Student: The target is a DUF4232 domain-containing protein from an unclassified Rhodanobacter, possibly just one domain of it: MIIALAMAAFAGATALPASSGSALLDCITSQVAIKFDSEGGIFSGMSQSGTLLVVRNISTSACRMPALPMLHFEDAAHHLLSIVRQVPKGMHPGPVLLPVSIAPGAEATAELHWVSGDVYDGHNCVSPTTAVVQVGTDTYRQPFSNQFCSAVNTPATFTQAWLKTDAVVTPSDGRPAVAK

The starting design is a 63-residue minibinder: MKFRYGDPEAVEYVLERLRELYPDVDIKKFGDIYTFEVDGKQFLINEYGEVTDYPALEKIVER

The two are predicted to dock like this:
């Protein structure tokens, strides 16, 4: 007497809700390449400086970033510098920040601006060596060599715009791929 | 319990728990970021509930 028990595993998992932007996984550090791109100085003024925070998805899956990812600056000894972020108009302390979806190979960018000239009495300037960007529950550390200036006994400040996706990504390395 | 990553309402809870667990903790504020050192590790938490080592801080706060 031979009893063959075929165990049919019913995978009753229904992948149901249609994926929306909120269903995407958060970006992790291995999915992104982050840089600060001053774009040939287009953000510079007399005593002002700026840069473009660029978050590129180098993975094969879309992922999401907060529109205003946490950013702080450190000195060479890894001490937190007293450089205070100011939020863009219309966000503070208001509505829930919608995440930004970054498709594979795409970038999300945000402008940063600050006072870089010593235009205040007392010469109160700080110069970070590292910018630290929060990516998911982890940190992405990036060399960052700039000067922030403020009035004496006042922390330096910078503005950070919301991350925005560009419809067309022009890779900074596209020239090597084109110049074959 | 109350401490979820990215929950702005959790920030006050976390700071209160830290003061309860570590009466000598020095919590400094820089703009929208609070910073402190617990068990030899520096943490940052912003007003949106983002934190620099969520698993470690959650374990401390929820003990």

How does it sit?

Tutor: The structures are computed, so every binding effect is a prediction rather than a measurement. The binder's third strand rests L44 against target M70, H72 and L80, and N46 against M70. Binder loops supply hydrogen bonds: E50 to the backbone of target M70, Y5 to Q134 and the G136 backbone, and V51's backbone to Q134. Binder D32 forms a salt bridge with target R85.

Student: Is binding preserved with T35V?

Tutor: Preserved and greatly improved, the predictions say. On the binder's second strand, threonine only grazes target L80, whereas the similarly sized, nonpolar valine settles against it, probably a better match for leucine. Binder E50 also gains contact with target Q134. This becomes the incumbent, the design that further mutations build on.

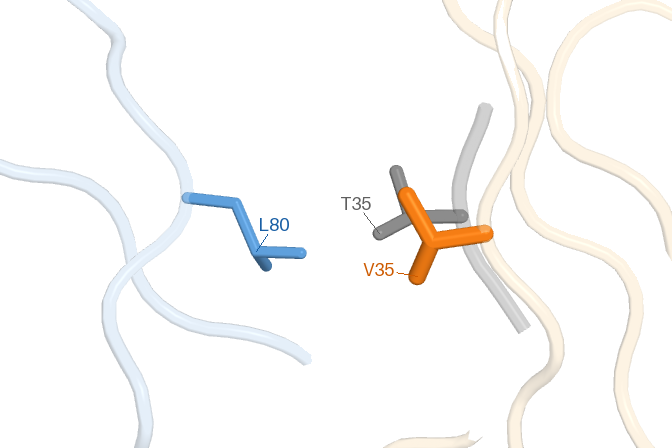
T35V beside target L80, with the old side chain gray, the new one orange and target residues blue. These views use one predicted model apiece and draw its polar contacts as dashes; some don't hold up in repeat predictions, and the text doesn't count them.

Student: Does E50N make it bind better?

Tutor: No, predicted binding is far worse. The loop glutamate touches target P69, M70 and Q134 and hydrogen-bonds to M70's backbone. Asparagine seems too short to do likewise, and binder Y5 also loses its bond to Q134.

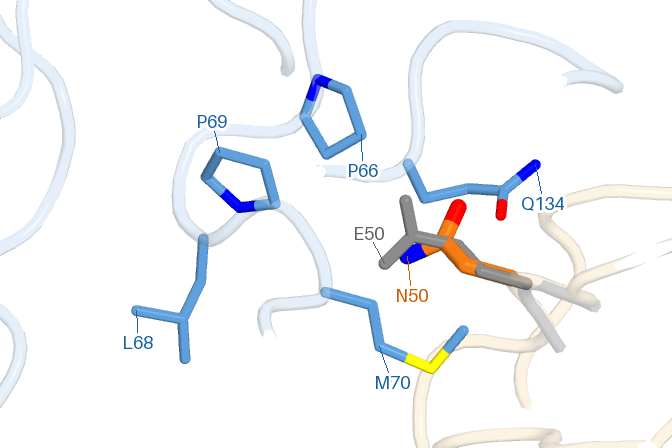
E50N with target P69, M70 and Q134.

Student: Is F30I likely to gain or lose affinity?

Tutor: Likely to gain. Phenylalanine on the first strand meets only target V84, while isoleucine reaches L80 and S82 too, suggesting that its branched shape fits better. F30I joins T35V in the incumbent.

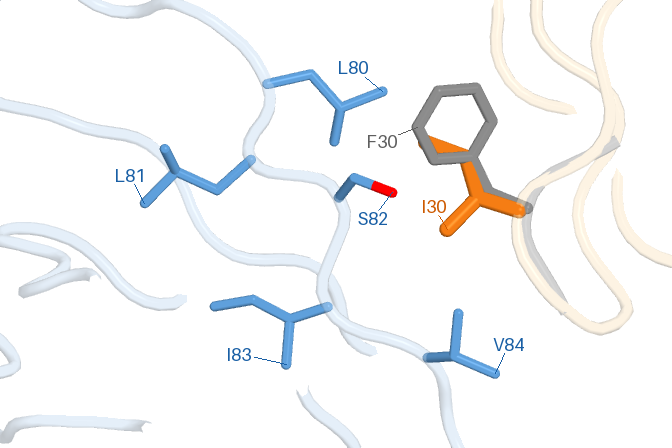
F30I with target L80, S82 and V84.

Student: Does binding hold with I33M?

Tutor: Yes, it is essentially preserved in the model. This second-strand residue keeps target M70 and adds H72, but without clear benefit, so the incumbent retains isoleucine.

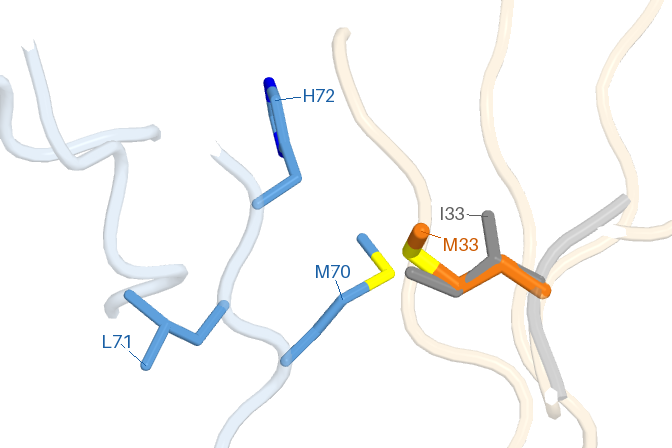
I33M with target M70, L71 and H72.

Student: Does E50L improve binding?

Tutor: No, it is predicted to bind far worse. Leucine touches target P66 and M70, but its side chain cannot hydrogen-bond. Elsewhere, binder D32 gains target V87 and binder I30 loses target S82. Both E50 replacements forfeit the bond to M70's backbone, which suggests that it matters.

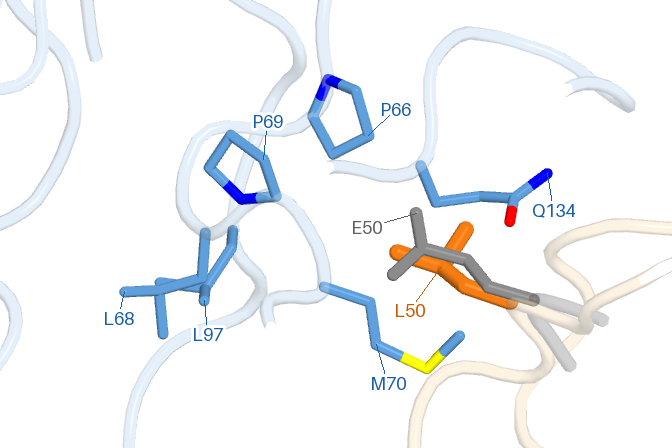
E50L with target P66, P69, M70 and Q134.

Student: Should N46W gain or lose affinity?

Tutor: It is expected to lose a great deal. Asparagine lies against target M70, and with tryptophan the binder cannot be placed reliably. Bulk may be the trouble, but there are no dependable contacts to confirm it.

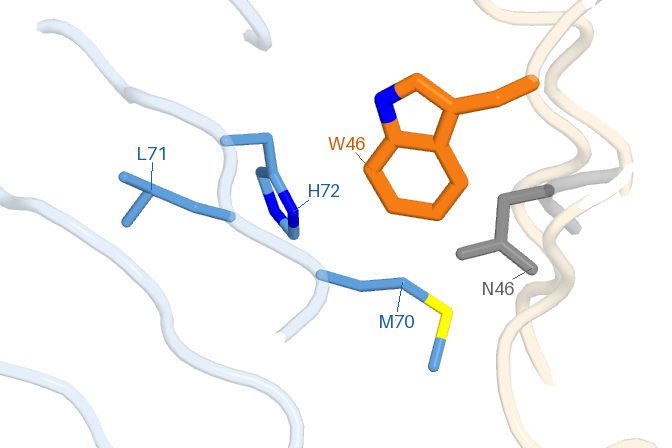
N46W with target M70, L71 and H72.

Student: Is binding preserved with L44Y?

Tutor: No, predicted binding is sharply reduced. Leucine nestles among target M70, H72 and L80, while the tyrosine variant has no trustworthy pose. Perhaps the ring does not fit there.

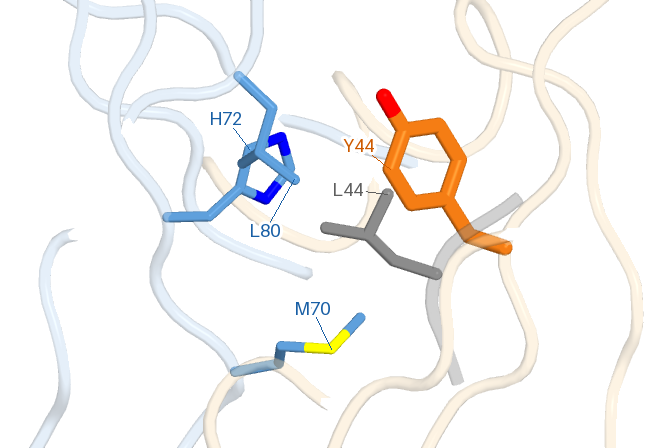
L44Y laid onto the incumbent's pose, with target M70, H72 and L80.

Student: Does V35F make it bind better?

Tutor: No, far worse in the model. Valine sits against target L80, and phenylalanine leaves the binder's placement uncertain. Being nonpolar is apparently not enough here, and size probably matters too.

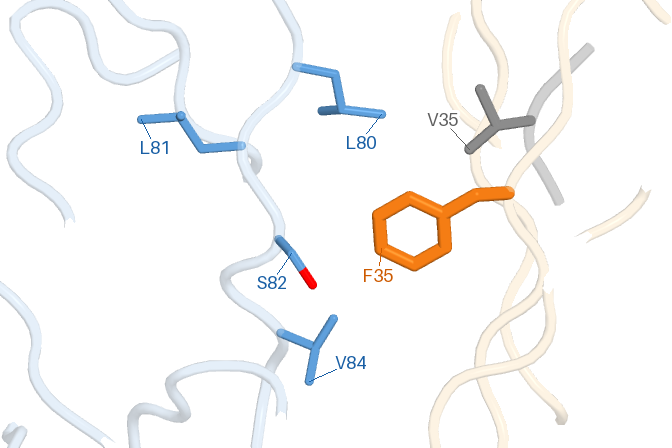
V35F with target L80, L81, S82 and V84.

Student: How would you assess affinity for L44Q?

Tutor: A large loss is predicted, and no convincing arrangement emerges. Glutamine's polar amide is plausibly a poor substitute for leucine beside the greasy M70 and L80 of the target.

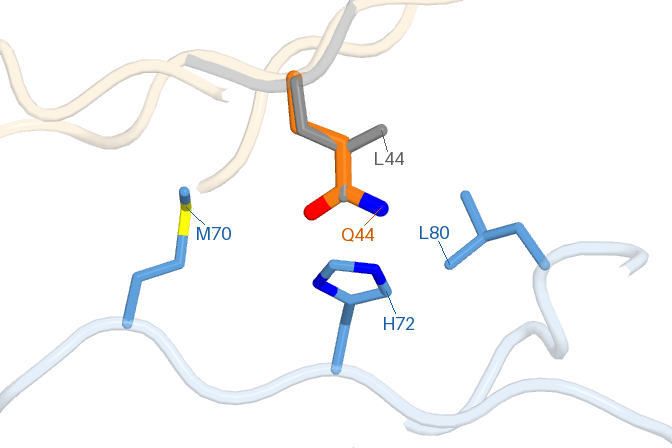
L44Q overlaid on the incumbent's pose, with target M70, H72 and L80.

Student: Is binding retained with Y48K?

Tutor: No, computed binding falls steeply. The loop tyrosine leans on target L97, while the lysine variant finds no reliable placement. Losing the ring's contact could contribute, though that is conjecture.

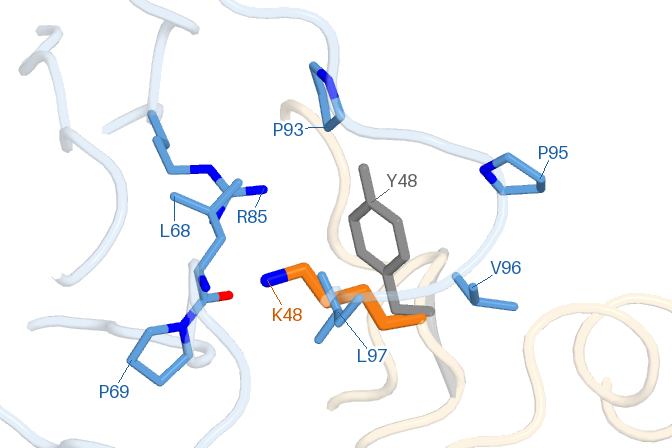
Y48K laid onto the incumbent's pose, with target L68, R85 and L97.

Student: Does N46M help binding?

Tutor: No, it is predicted to bind far worse, again without a dependable pose. Together with tryptophan, this hints that the spot beside target M70 needs something small or polar.

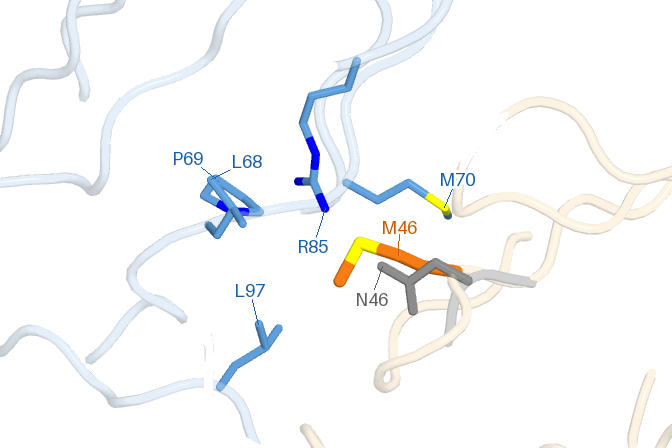
N46M overlaid on the incumbent's pose, with target P69, M70 and R85.

Student: Is I30V likely to gain or lose affinity?

Tutor: Likely to lose heavily. Valine keeps target L80 and S82 but lets go of V84, and the binder shifts. Binder G31, D32 and I33 find new contacts, yet Y5 loses its hydrogen bonds to target Q134 and G136. Isoleucine's extra carbon may help keep the interface aligned.

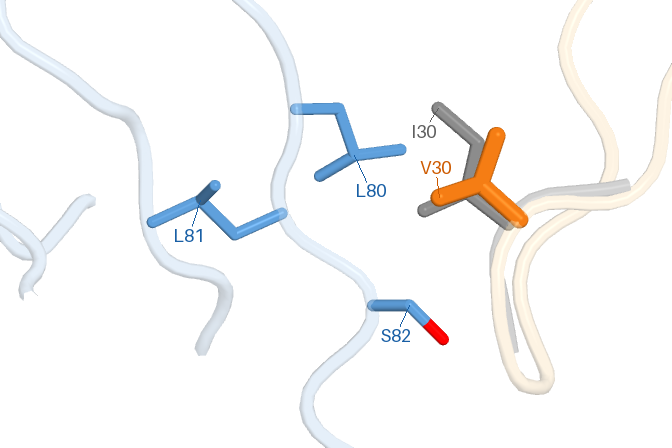
I30V with target L80, L81 and S82, the old binder laid onto the new pose.

Student: Is binding preserved with L44F?

Tutor: No, it is greatly reduced in the prediction, with no credible pose. Phenylalanine lacks tyrosine's hydroxyl, so the ring itself seems ill suited to leucine's place among target M70, H72 and L80.

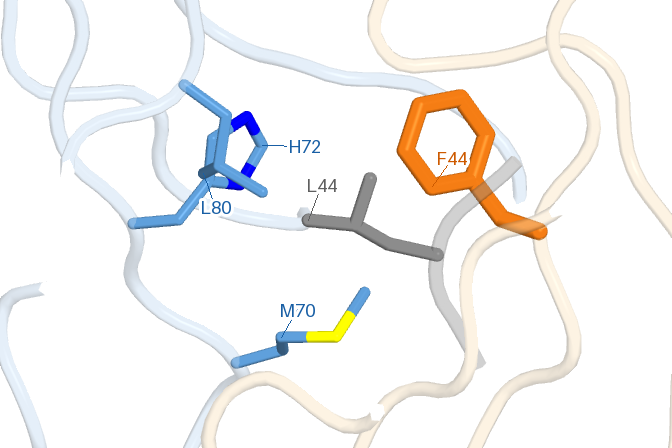
L44F laid onto the incumbent's pose, with target M70, H72 and L80.

Student: Does Y48R make it bind better?

Tutor: Yes, predicted binding goes up. Arginine trades target L97 for L68, touching it and hydrogen-bonding to its backbone, despite the like charge of target R85 nearby. Since lysine fares badly, arginine's reach and bonding geometry probably matter more than its charge. The incumbent now carries T35V, F30I and Y48R.

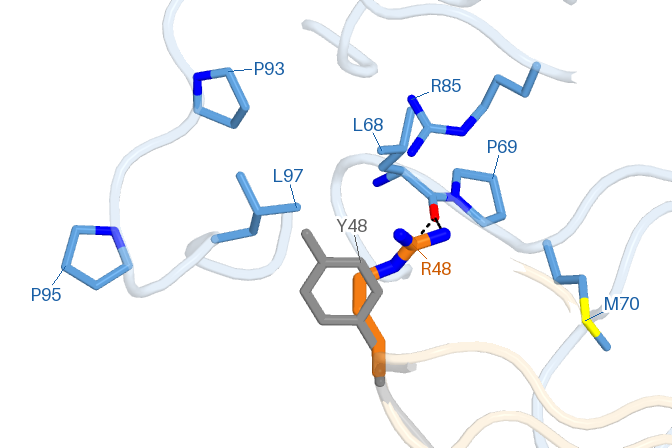
Y48R with target L68, R85 and L97.

Student: On this incumbent, should I33M gain or lose affinity?

Tutor: It is expected to lose a lot. Methionine again adds target H72 to M70, but now binder I30 loses target L80 and S82, and binder R48 no longer lies against target L68. A mutation that is neutral in one round can be costly once other positions change.

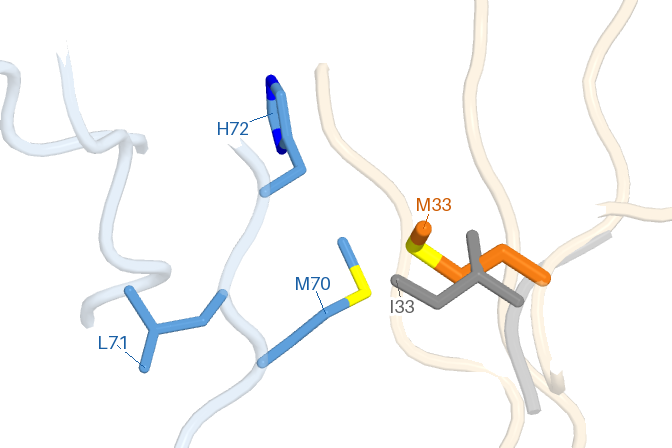
I33M beside target M70, L71 and H72.

Student: Does binding hold with L44I?

Tutor: No, modelled binding is reduced. Leucine in this incumbent touches target H72 and L80, and isoleucine adds M70. However, binder I30 loses target V84, while R48 draws away from target R85 and loses its snug contact with L68. Branching nearer the backbone may disturb the surrounding fit.

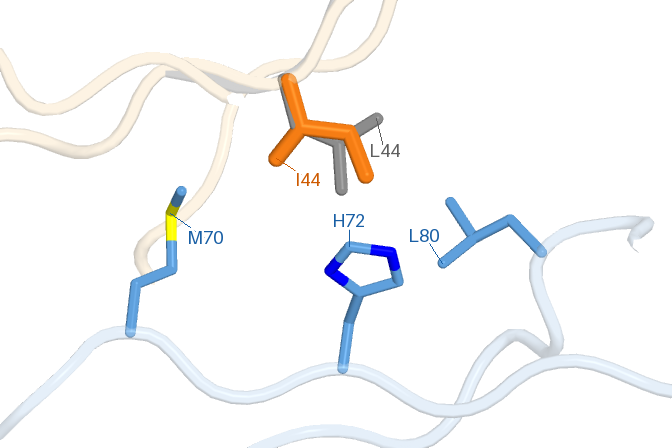
L44I with target M70, H72 and L80.

Student: Does N46D improve binding?

Tutor: No, predicted binding stays about the same. Aspartate keeps target M70 and adds a salt bridge to R85, and binder L44 regains M70. But R48 loses its hydrogen bond to target L68, possibly cancelling those gains. Asparagine stays.

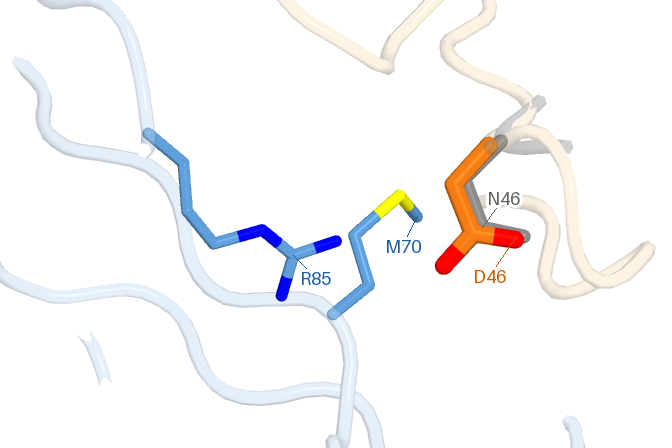
N46D with target M70 and R85.

Student: Which design is best overall?

Tutor: The one carrying F30I, T35V and Y48R, which has a confidently modelled interface and is predicted to bind far better than the start: MKFRYGDPEAVEYVLERLRELYPDVDIKKIGDIYVFEVDGKQFLINERGEVTDYPALEKIVER

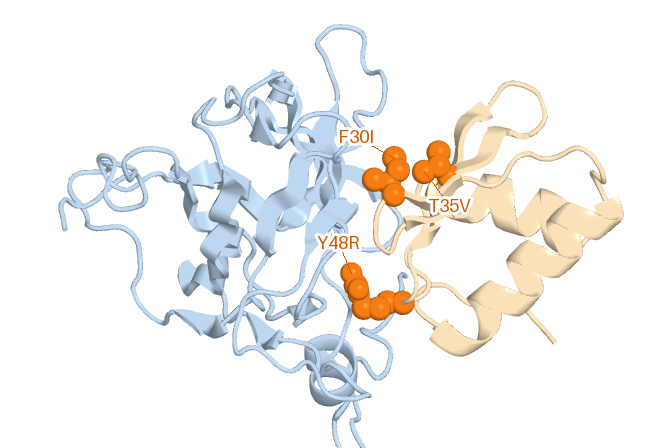
The final complex, with the target pale blue, the binder pale orange and the side chains changed from the start as orange spheres.

Student: What does this target want from a binder?

Tutor: The predictions favor closely sized aliphatic side chains around target L80: isoleucine at binder position 30, valine at 35 and leucine at 44. Beside target M70, they favor isoleucine at 33 and a small polar residue, asparagine or aspartate, at 46.

In the loops, they favor side chains that can hydrogen-bond to the target's backbone, with E50 reaching M70 and R48 reaching L68. Binder Y5 and V51 also bond to target Q134, and D32 pairs with target R85, though no round tests those binder positions.

They argue against aromatic rings at 30, 35, 44 and 46, valine at 30, glutamine or isoleucine at 44, methionine at 46, lysine at 48, asparagine or leucine at 50, and M33 alongside R48. Judge each mutation across the whole interface, because a contact gained in one place can come with losses elsewhere.